# Fitting a minibinder to a PAS domain-containing protein

The binder covers an exposed strand edge and the neighbouring helices of its target, a PAS domain-containing protein from Pelagibius. This surface mixes aromatic and aliphatic side chains with polar and charged ones.

Target sequence: MQFLNQLGEPLLVELYQYWLARCDGRRAPARADIDPIDIPKLLPYVTLTEVLGDGARFRYRLAGTKVEERFGCSLTNCFVEDLMQGAYLTYVQDLYKKLLASFAPLYSESSFGLDRTPTFRAKRLMLPLSDNQQSANMVLSGMLYVPADPNDRSTVLRSLDRFNPPGRGAL

Starting binder, 66 residues: MEDSVKVRMEVKVYTEDGEVEEYEFDVEITREEIEKNEKLGKIFARAEKSGEENSLYRVVDKQLFA

In silico complex, binder last:
């Protein structure tokens, strides 16, 4: 129950509970047990990545509309290392490798900013899928990207206004 | 003209067994590194062609969502 309490976001809780229900006594669902028709409200925030080479590479197979709108292009069939580099690429790869090593859910909260002032928080739930129940061959992820502080005056926040985070102008 | 973007990342990772890992690191990406990357270079070039300010930051921002 501690893990569920850390999610904090209703959409991520719903995704976790869906994944948990599809486990059906197994350690993880198979890819075939996950049906987009079951999760229409979640799908815009979801990615599905393929594990290749026993964890050597990760490739997006599905990315929700909100994820792709943020990124500005289709992610389908792109490898993670083709979309990012440097320390951030290492960070993302380490999350995947940690999930593979544990064969269990992970939740990551991250924040970034220019002058030690966080501008956004990224909330990432990662859930293993396994066709053989020995190792994960795909990863189902939910990604929410929320503003850290609407009153932040950093240059980074002005640059990110084009992002249109949830709650901009409405909340 | 050696433009780069540097942001400070603060991370918490939670596992199902209740462990919490906390750490920080800097993400710094230079113009030269972006221009050599196939996907990121195209994103950067489109932003520059459109006259968009902070084009380099836009590339770093895309990374933080994927």
């Amino acid at each position: 129950m501690q893990f569920l309490n850390q999610l904090g976001e209703p959409l991520l809780v719903e995704l976790y509970q869906y994944w948990l229900a599809r486990c059906d006594g197994r350690r993880a669902p198979a890819r075939a047990d996950i049906d987009p028709i079951d999760i229409p409200k979640l799908l815009p925030y979801v990615t599905l990545t393929e594990v290749l080479g026993d964890g050597a590479r990760f490739r997006y197979r599905l990315a929700g509309t909100k994820v792709e709108e943020r990124f500005g292009c289709s992610l389908t069939n792109c490898f993670v290392e083709d979309l990012m580099q440097g320390a951030y690429l290492t960070y993302v790869q380490d999350l995947y490798k940690k999930l593979l090593a544990s064969f269990a859910p992970l939740y990551s909260e991250s924040s970034f900013g220019l002058d030690r002032t966080p501008t956004f928080r990224a909330k990432r739930l990662m859930l293993p899928l396994s066709d053989n129940q020995q190792s994960a061959n795909m990863v189902l992820s939910g990604m929410l990207y929320v503003p850290a502080d609407p009153n932040d005056r950093s240059t980074v926040l002005r640059s990110l206004d084009r992002f249109n985070p949830p709650g901009r102008g409405a909340l | 003209m050696e433009d780069s973007v540097k942001v400070r990342m603060e991370v918490k990772v939670y596992t199902e067994d209740g462990e919490v890992e906390e750490y920080e690191f800097d993400v710094e990406i230079t113009r030269e590194e972006i221009e050599k990357n196939e996907k990121l270079g195209k994103i950067f070039a489109r932003a520059e062609k459109s006259g968009e300010e902070n084009s380099l930051y836009r590339v770093v921002d895309k990374q933080l969502f994927a």

Every structure and outcome here reflects how a prediction model sees the interface, and none was measured. Each candidate mutates the best binder so far, called the baseline, and is compared with it.

## Candidate 1

Q: What happens with N to Q at position 54, in a binder loop?

A: The model finds binding less likely. Binder N54 has no steady contact, while the longer glutamine reaches target L157 and L160. However, the binder shifts and its L40 leaves target L83, M84 and Q85, which may outweigh the gain.

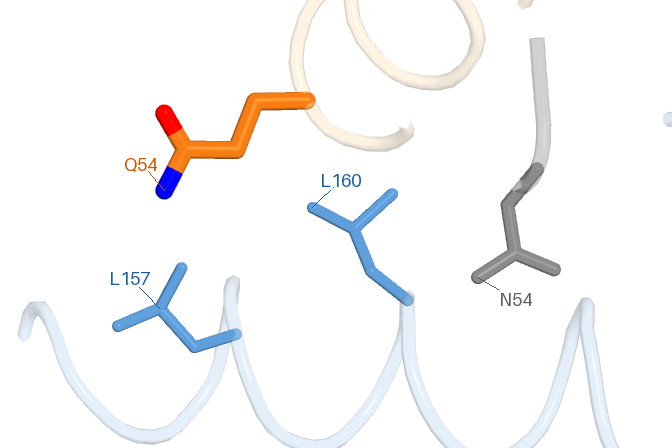
N to Q at position 54 near target L157 and L160, with the old binder overlaid on the new pose (old side chain gray, new orange, target residues blue). The close-ups each come from a single predicted structure, whose polar contacts are dashed; the text goes by what most predictions agree on, which may be fewer bonds.

## Candidate 2

Q: What about K to E at position 12, V to N at 13 and Y to V at 57?

A: This candidate is less likely to bind, by the model. Binder E12 keeps its backbone bond to target E109 but brings like charges together. N13 trades packing against target L95, K98 and L106 for a hydrogen bond to S108, and V57 loses tyrosine's contact with target F112. Any of these could contribute.

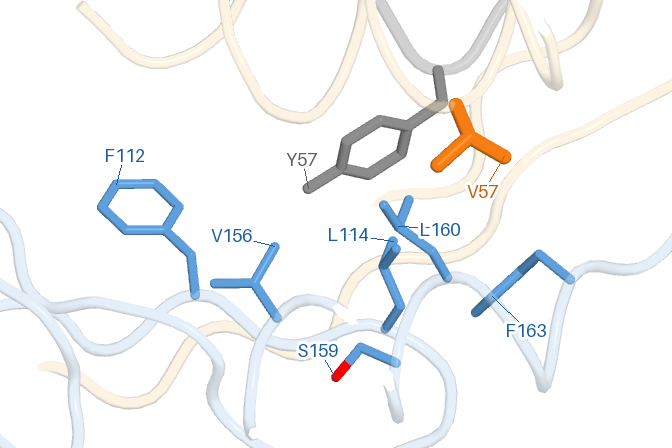
Y to V at position 57, with target F112, L114 and L160.

## Candidate 3

Q: How do E to Q at position 33, K to A at 39 and L to I at 64 fare, all in helices?

A: Predicted binding becomes less likely. Binder Q33 and I64 keep their predecessors' contacts, but A39 loses lysine's reach to target C78, D82 and L83. That shortening is a plausible cause, though it is not tested alone.

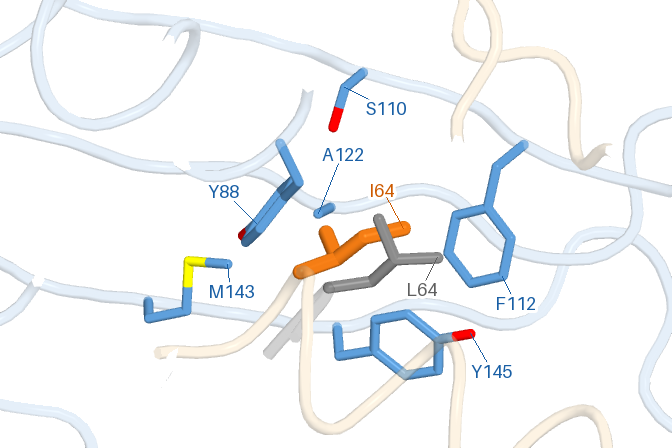
L to I at position 64, with target Y88 and F112.

## Candidate 4

Q: What follows from Q to M at position 63, L to A at 64 and F to M at 65, in helix 3?

A: By the model, the chance of binding falls. Binder positions 63 and 64 lose their backbone hydrogen bonds to target Y88 and most of their packing against it, and the pose moves. Loosening the hold on this tyrosine may be the cost.

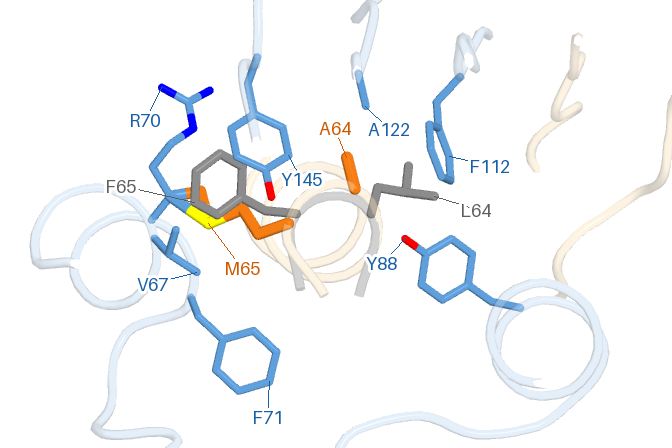
F to M at position 65 and L to A at 64, with target Y88, F112 and Y145.

## Candidate 5

Q: What comes of K to Q at position 12, D to T at 61 and K to R at 62?

A: The model judges this candidate more likely to bind, and all three mutations enter the baseline. Binder Q12 keeps its strand pairing and adds a hydrogen bond to target R121, plausibly a better neighbour for glutamine than for positive lysine. T61 gives up a salt bridge to target R70, while R62 bonds to the backbone of target F71 instead of R70. The credit cannot be divided.

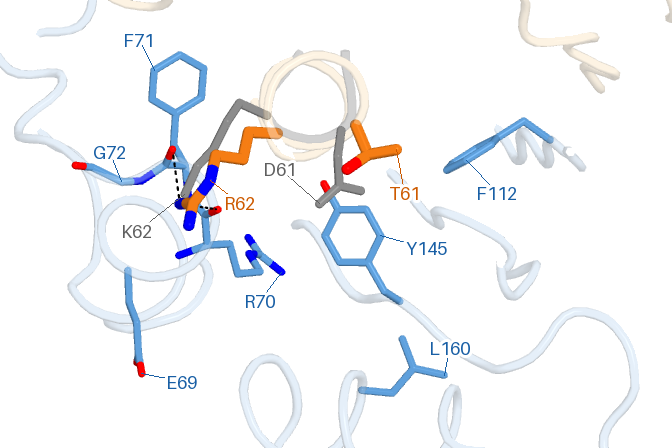
K to R at position 62 and D to T at 61, with target R70 and F71.

## Candidate 6

Q: What about Q to R at position 12, V to E at 13 and R to W at 62?

A: Binding is far less likely, according to the model, which cannot place the binder reliably. There are no new contacts to interpret, but a charge at binder position 13 probably suits target L95 and L106 poorly.

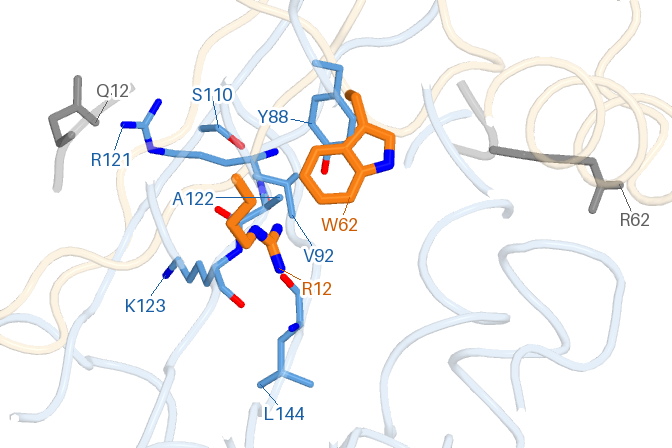
R to W at position 62 and Q to R at 12, overlaid on the baseline pose, with target Y88, S110 and R121.

## Candidate 7

Q: How do K to I at position 6, R to S at 8 and A to Q at 66 fare?

A: They leave the binder less likely to bind in the prediction. Its I6 and S8 form backbone bonds with target D115 and G113, and its terminal Q66 reaches target L83 and M84. Elsewhere, binder Q12 loses target R121, and strand 2 loses packing against target Q85 and Y88, possibly outweighing those additions.

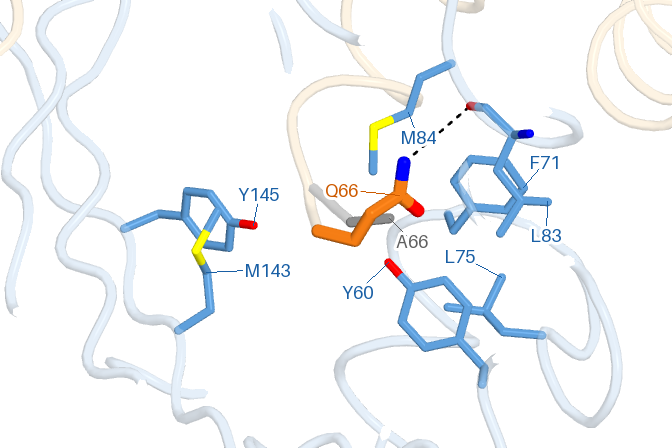
A to Q at position 66, with target F71, L83 and M84.

## Candidate 8

Q: What happens with V to R at position 11, K to Y at 39 and R to F at 62?

A: The model rates binding much less likely and finds no dependable pose. In the baseline, binder V11 rests against target Y91 and S110, where a long, charged arginine may fit badly. The new aromatic rings could also interfere.

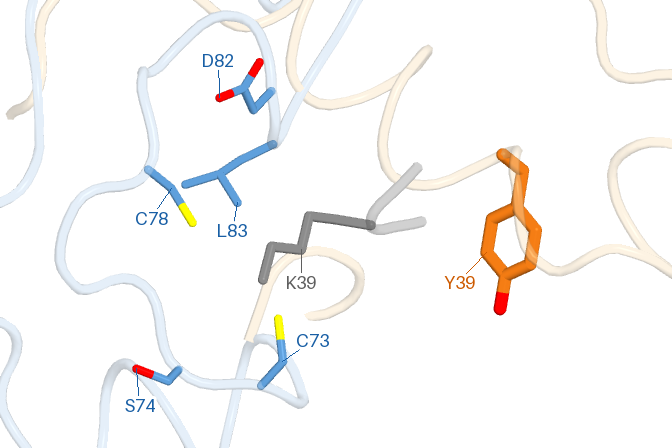
K to Y at position 39, overlaid on the baseline pose, with target C78, D82 and L83.

## Candidate 9

Q: What does A to L at position 66, the binder's last residue, do?

A: It makes binding more likely, by the model, and joins the baseline. Alanine packs only against target F71, whereas leucine also reaches L75, L83 and M84 and keeps the backbone bond to R124. The larger nonpolar side chain appears to fill this hydrophobic pocket better.

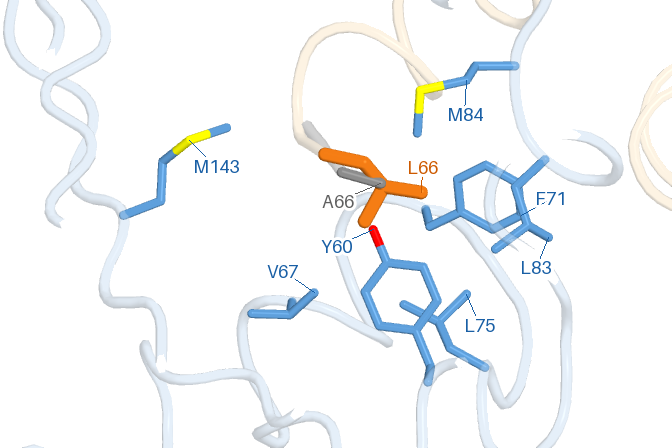
A to L at position 66, with target F71, L75, L83 and M84.

## Candidate 10

Q: What about I to N at position 43, in helix 2?

A: The modelled chance of binding drops sharply. Binder I43 lies against target G72, while asparagine makes no lasting contact. So small a loss hardly explains the result, though a polar residue might also disturb the binder's own packing.

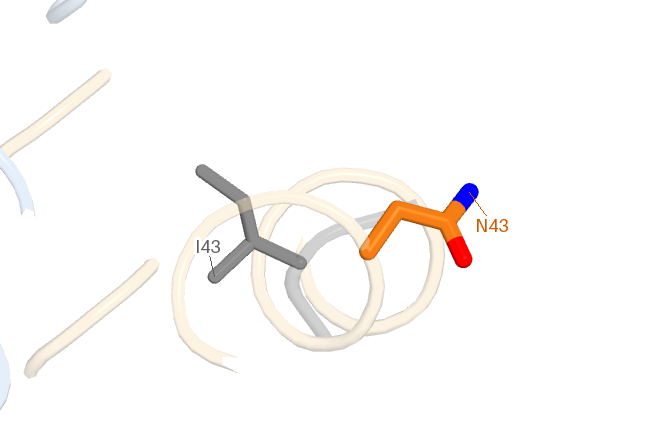
I to N at position 43, with the old binder overlaid on the new pose and no target residue near enough to draw.

## Candidate 11

Q: What follows from E to F at position 10, I to T at 29 and F to M at 65?

A: This candidate is far less likely to bind, by the model, and its placement is uncertain. In the baseline, binder E10 pairs with target S111, I29 meets target Q85, and F65 lies against target R70 and Y145. Losing that ring may matter, but no mutation is isolated.

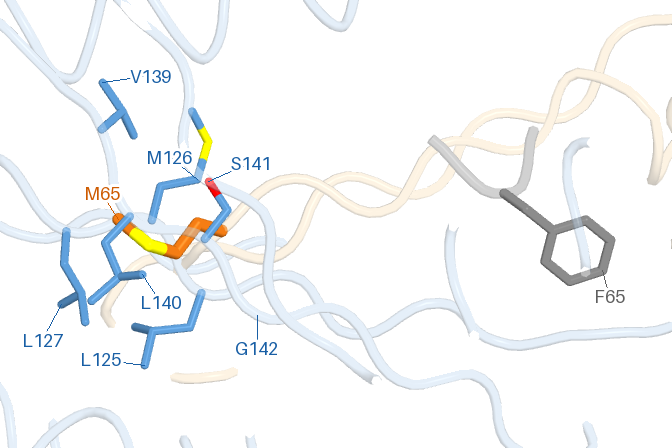
F to M at position 65, overlaid on the baseline pose, with target L125, L127 and S141.

## Candidate 12

Q: How do I to L at position 29, R to W at 62 and L to M at 64 fare?

A: Binding looks far less likely to the model, and no trustworthy pose emerges. The biggest chemical change replaces binder R62, which bonds to the backbone of target F71. Candidates 6 and 8 also put an aromatic here and fare similarly, though always alongside other mutations.

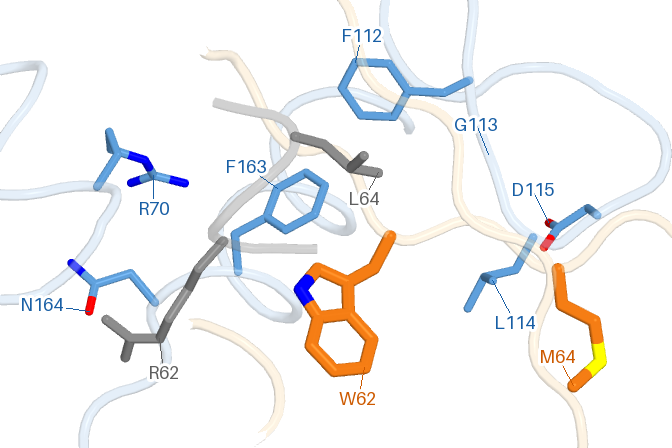
R to W at position 62 and L to M at 64, overlaid on the baseline pose, with target R70, F112 and F163.

## Candidate 13

Q: What does R to I at position 58, in helix 3, do?

A: It makes predicted binding much less likely. Binder R58 touches target P165, while isoleucine meets F163 in a shifted pose. Binder N37 also loses its hydrogen bonds to target D82 and Q85, suggesting that arginine helps maintain the wider arrangement.

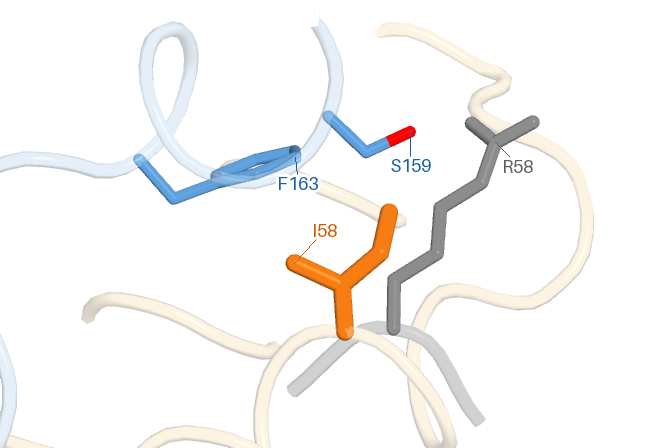
R to I at position 58, with target S159 and F163 and the old binder overlaid on the new pose.

## Candidate 14

Q: What about M to F at position 9, in strand 1?

A: The model finds it about as likely to bind, so the baseline keeps M9. Phenylalanine preserves packing against target Y88 and F112 and adds S110, while contacts with target L83 and Q85 fall away elsewhere. Either hydrophobic side chain seems acceptable.

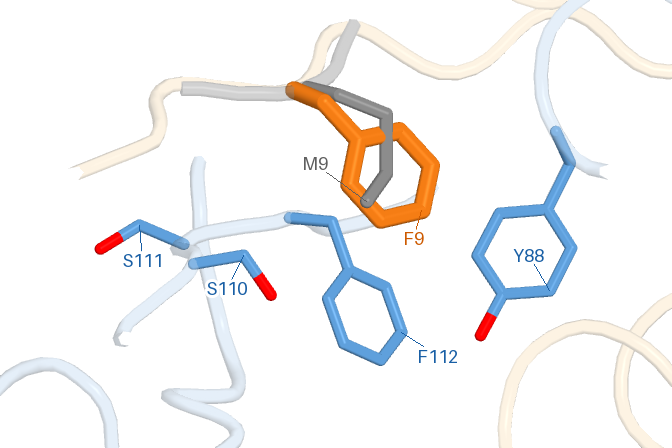
M to F at position 9, with target Y88, S110 and F112.

## Candidate 15

Q: What comes of R to D at position 8, V to A at 13 and E to L at 52?

A: By the model, binding becomes far less likely. Binder D8 gains a backbone bond to target G113, and L52 has no steady partner. A13 touches target S108 instead of L95 and L106. As in candidate 2, losing valine's hydrophobic packing may contribute.

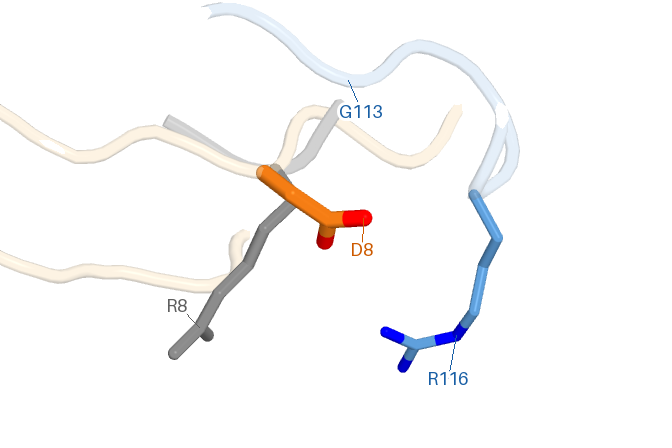
R to D at position 8, with target G113 and R116.

## Candidate 16

Q: What happens with E to W at position 21, F to M at 65 and L to S at 66?

A: The predicted likelihood of binding falls steeply, and the binder repositions. Its W21 touches target K98 but cannot form glutamate's salt bridge, while M65 still meets target R70 and Y145. Small, polar S66 keeps only target F71, probably undoing the benefit of leucine.

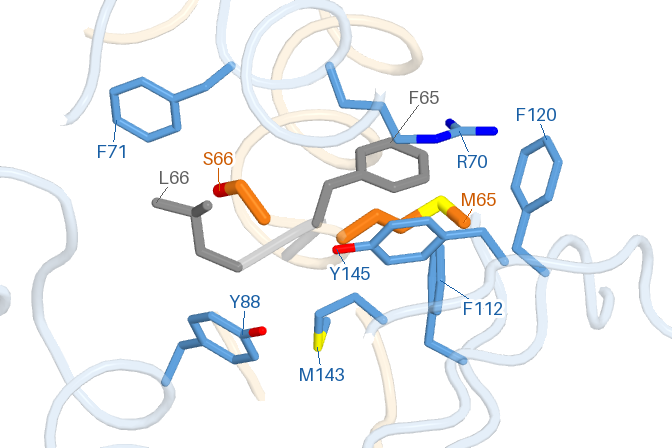
L to S at position 66 and F to M at 65, with target R70, F71 and Y145.

## Candidate 17

Q: What does R to S at position 8, in strand 1, do alone?

A: The binder is less likely to bind, in the model's view. Its R8 only grazes target S111, F112 and G113, whereas serine forms a backbone bond with G113. These local contacts do not explain the decline, although binder E38 now sits near the like-charged target D82.

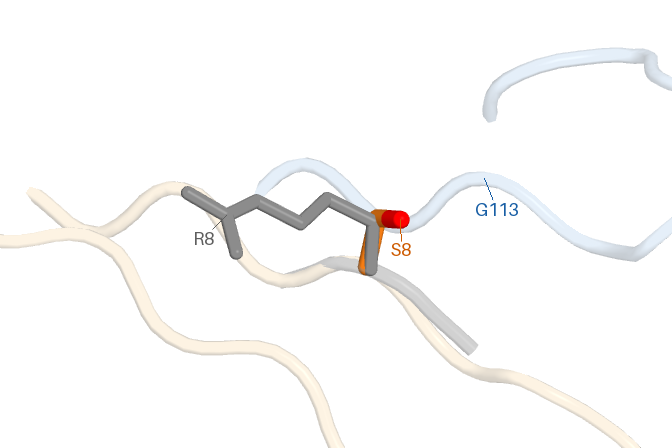
R to S at position 8, with target G113.

## What the predictions favor

Candidate 9 is the best design, far more likely to bind than the start, by the model. It carries K to Q at position 12, D to T at 61, K to R at 62 and A to L at 66.

Final binder: MEDSVKVRMEVQVYTEDGEVEEYEFDVEITREEIEKNEKLGKIFARAEKSGEENSLYRVVTRQLFL

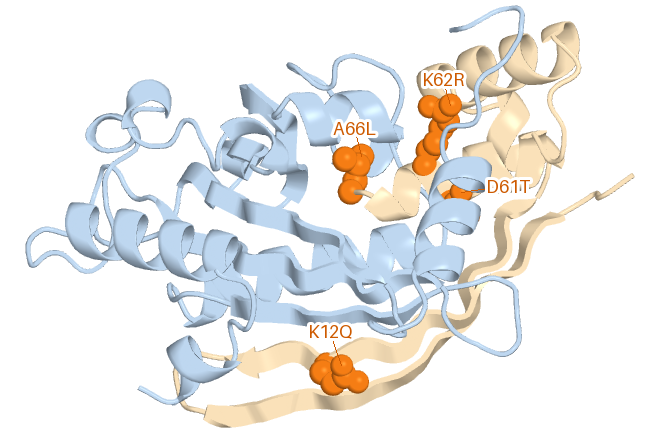
The final complex, with the target pale blue, the binder pale orange and side chains that differ from the start as orange spheres.

The predictions favor a binder whose positions 10, 12 and 14 pair through their backbones with target S111, E109 and Y107. Nonpolar side chains at 7, 9, 11 and 13 cover target F112, Y88, Y91 and L95, with methionine or phenylalanine serving at 9. Strand 2 adds aromatics at 23 and 25 against target Y91, and a glutamate at 21 beside target K98.

At the binder's other end, the clearest gain is leucine at 66 in the pocket of target F71, L75, L83 and M84. The favored design also keeps bulky hydrophobic residues at 64 and 65, isoleucine at 43 and arginines at 8 and 58. Its Q12, T61 and R62 are supported as a group.

The predictions argue against asparagine at binder position 43, isoleucine at 58, serine at 8 and glutamine at 54. With less certainty, because the mutations come in combinations, they also discourage aromatics at 62, methionine at 65, serine at 66, a charge at 11, and a smaller or polar residue at 13.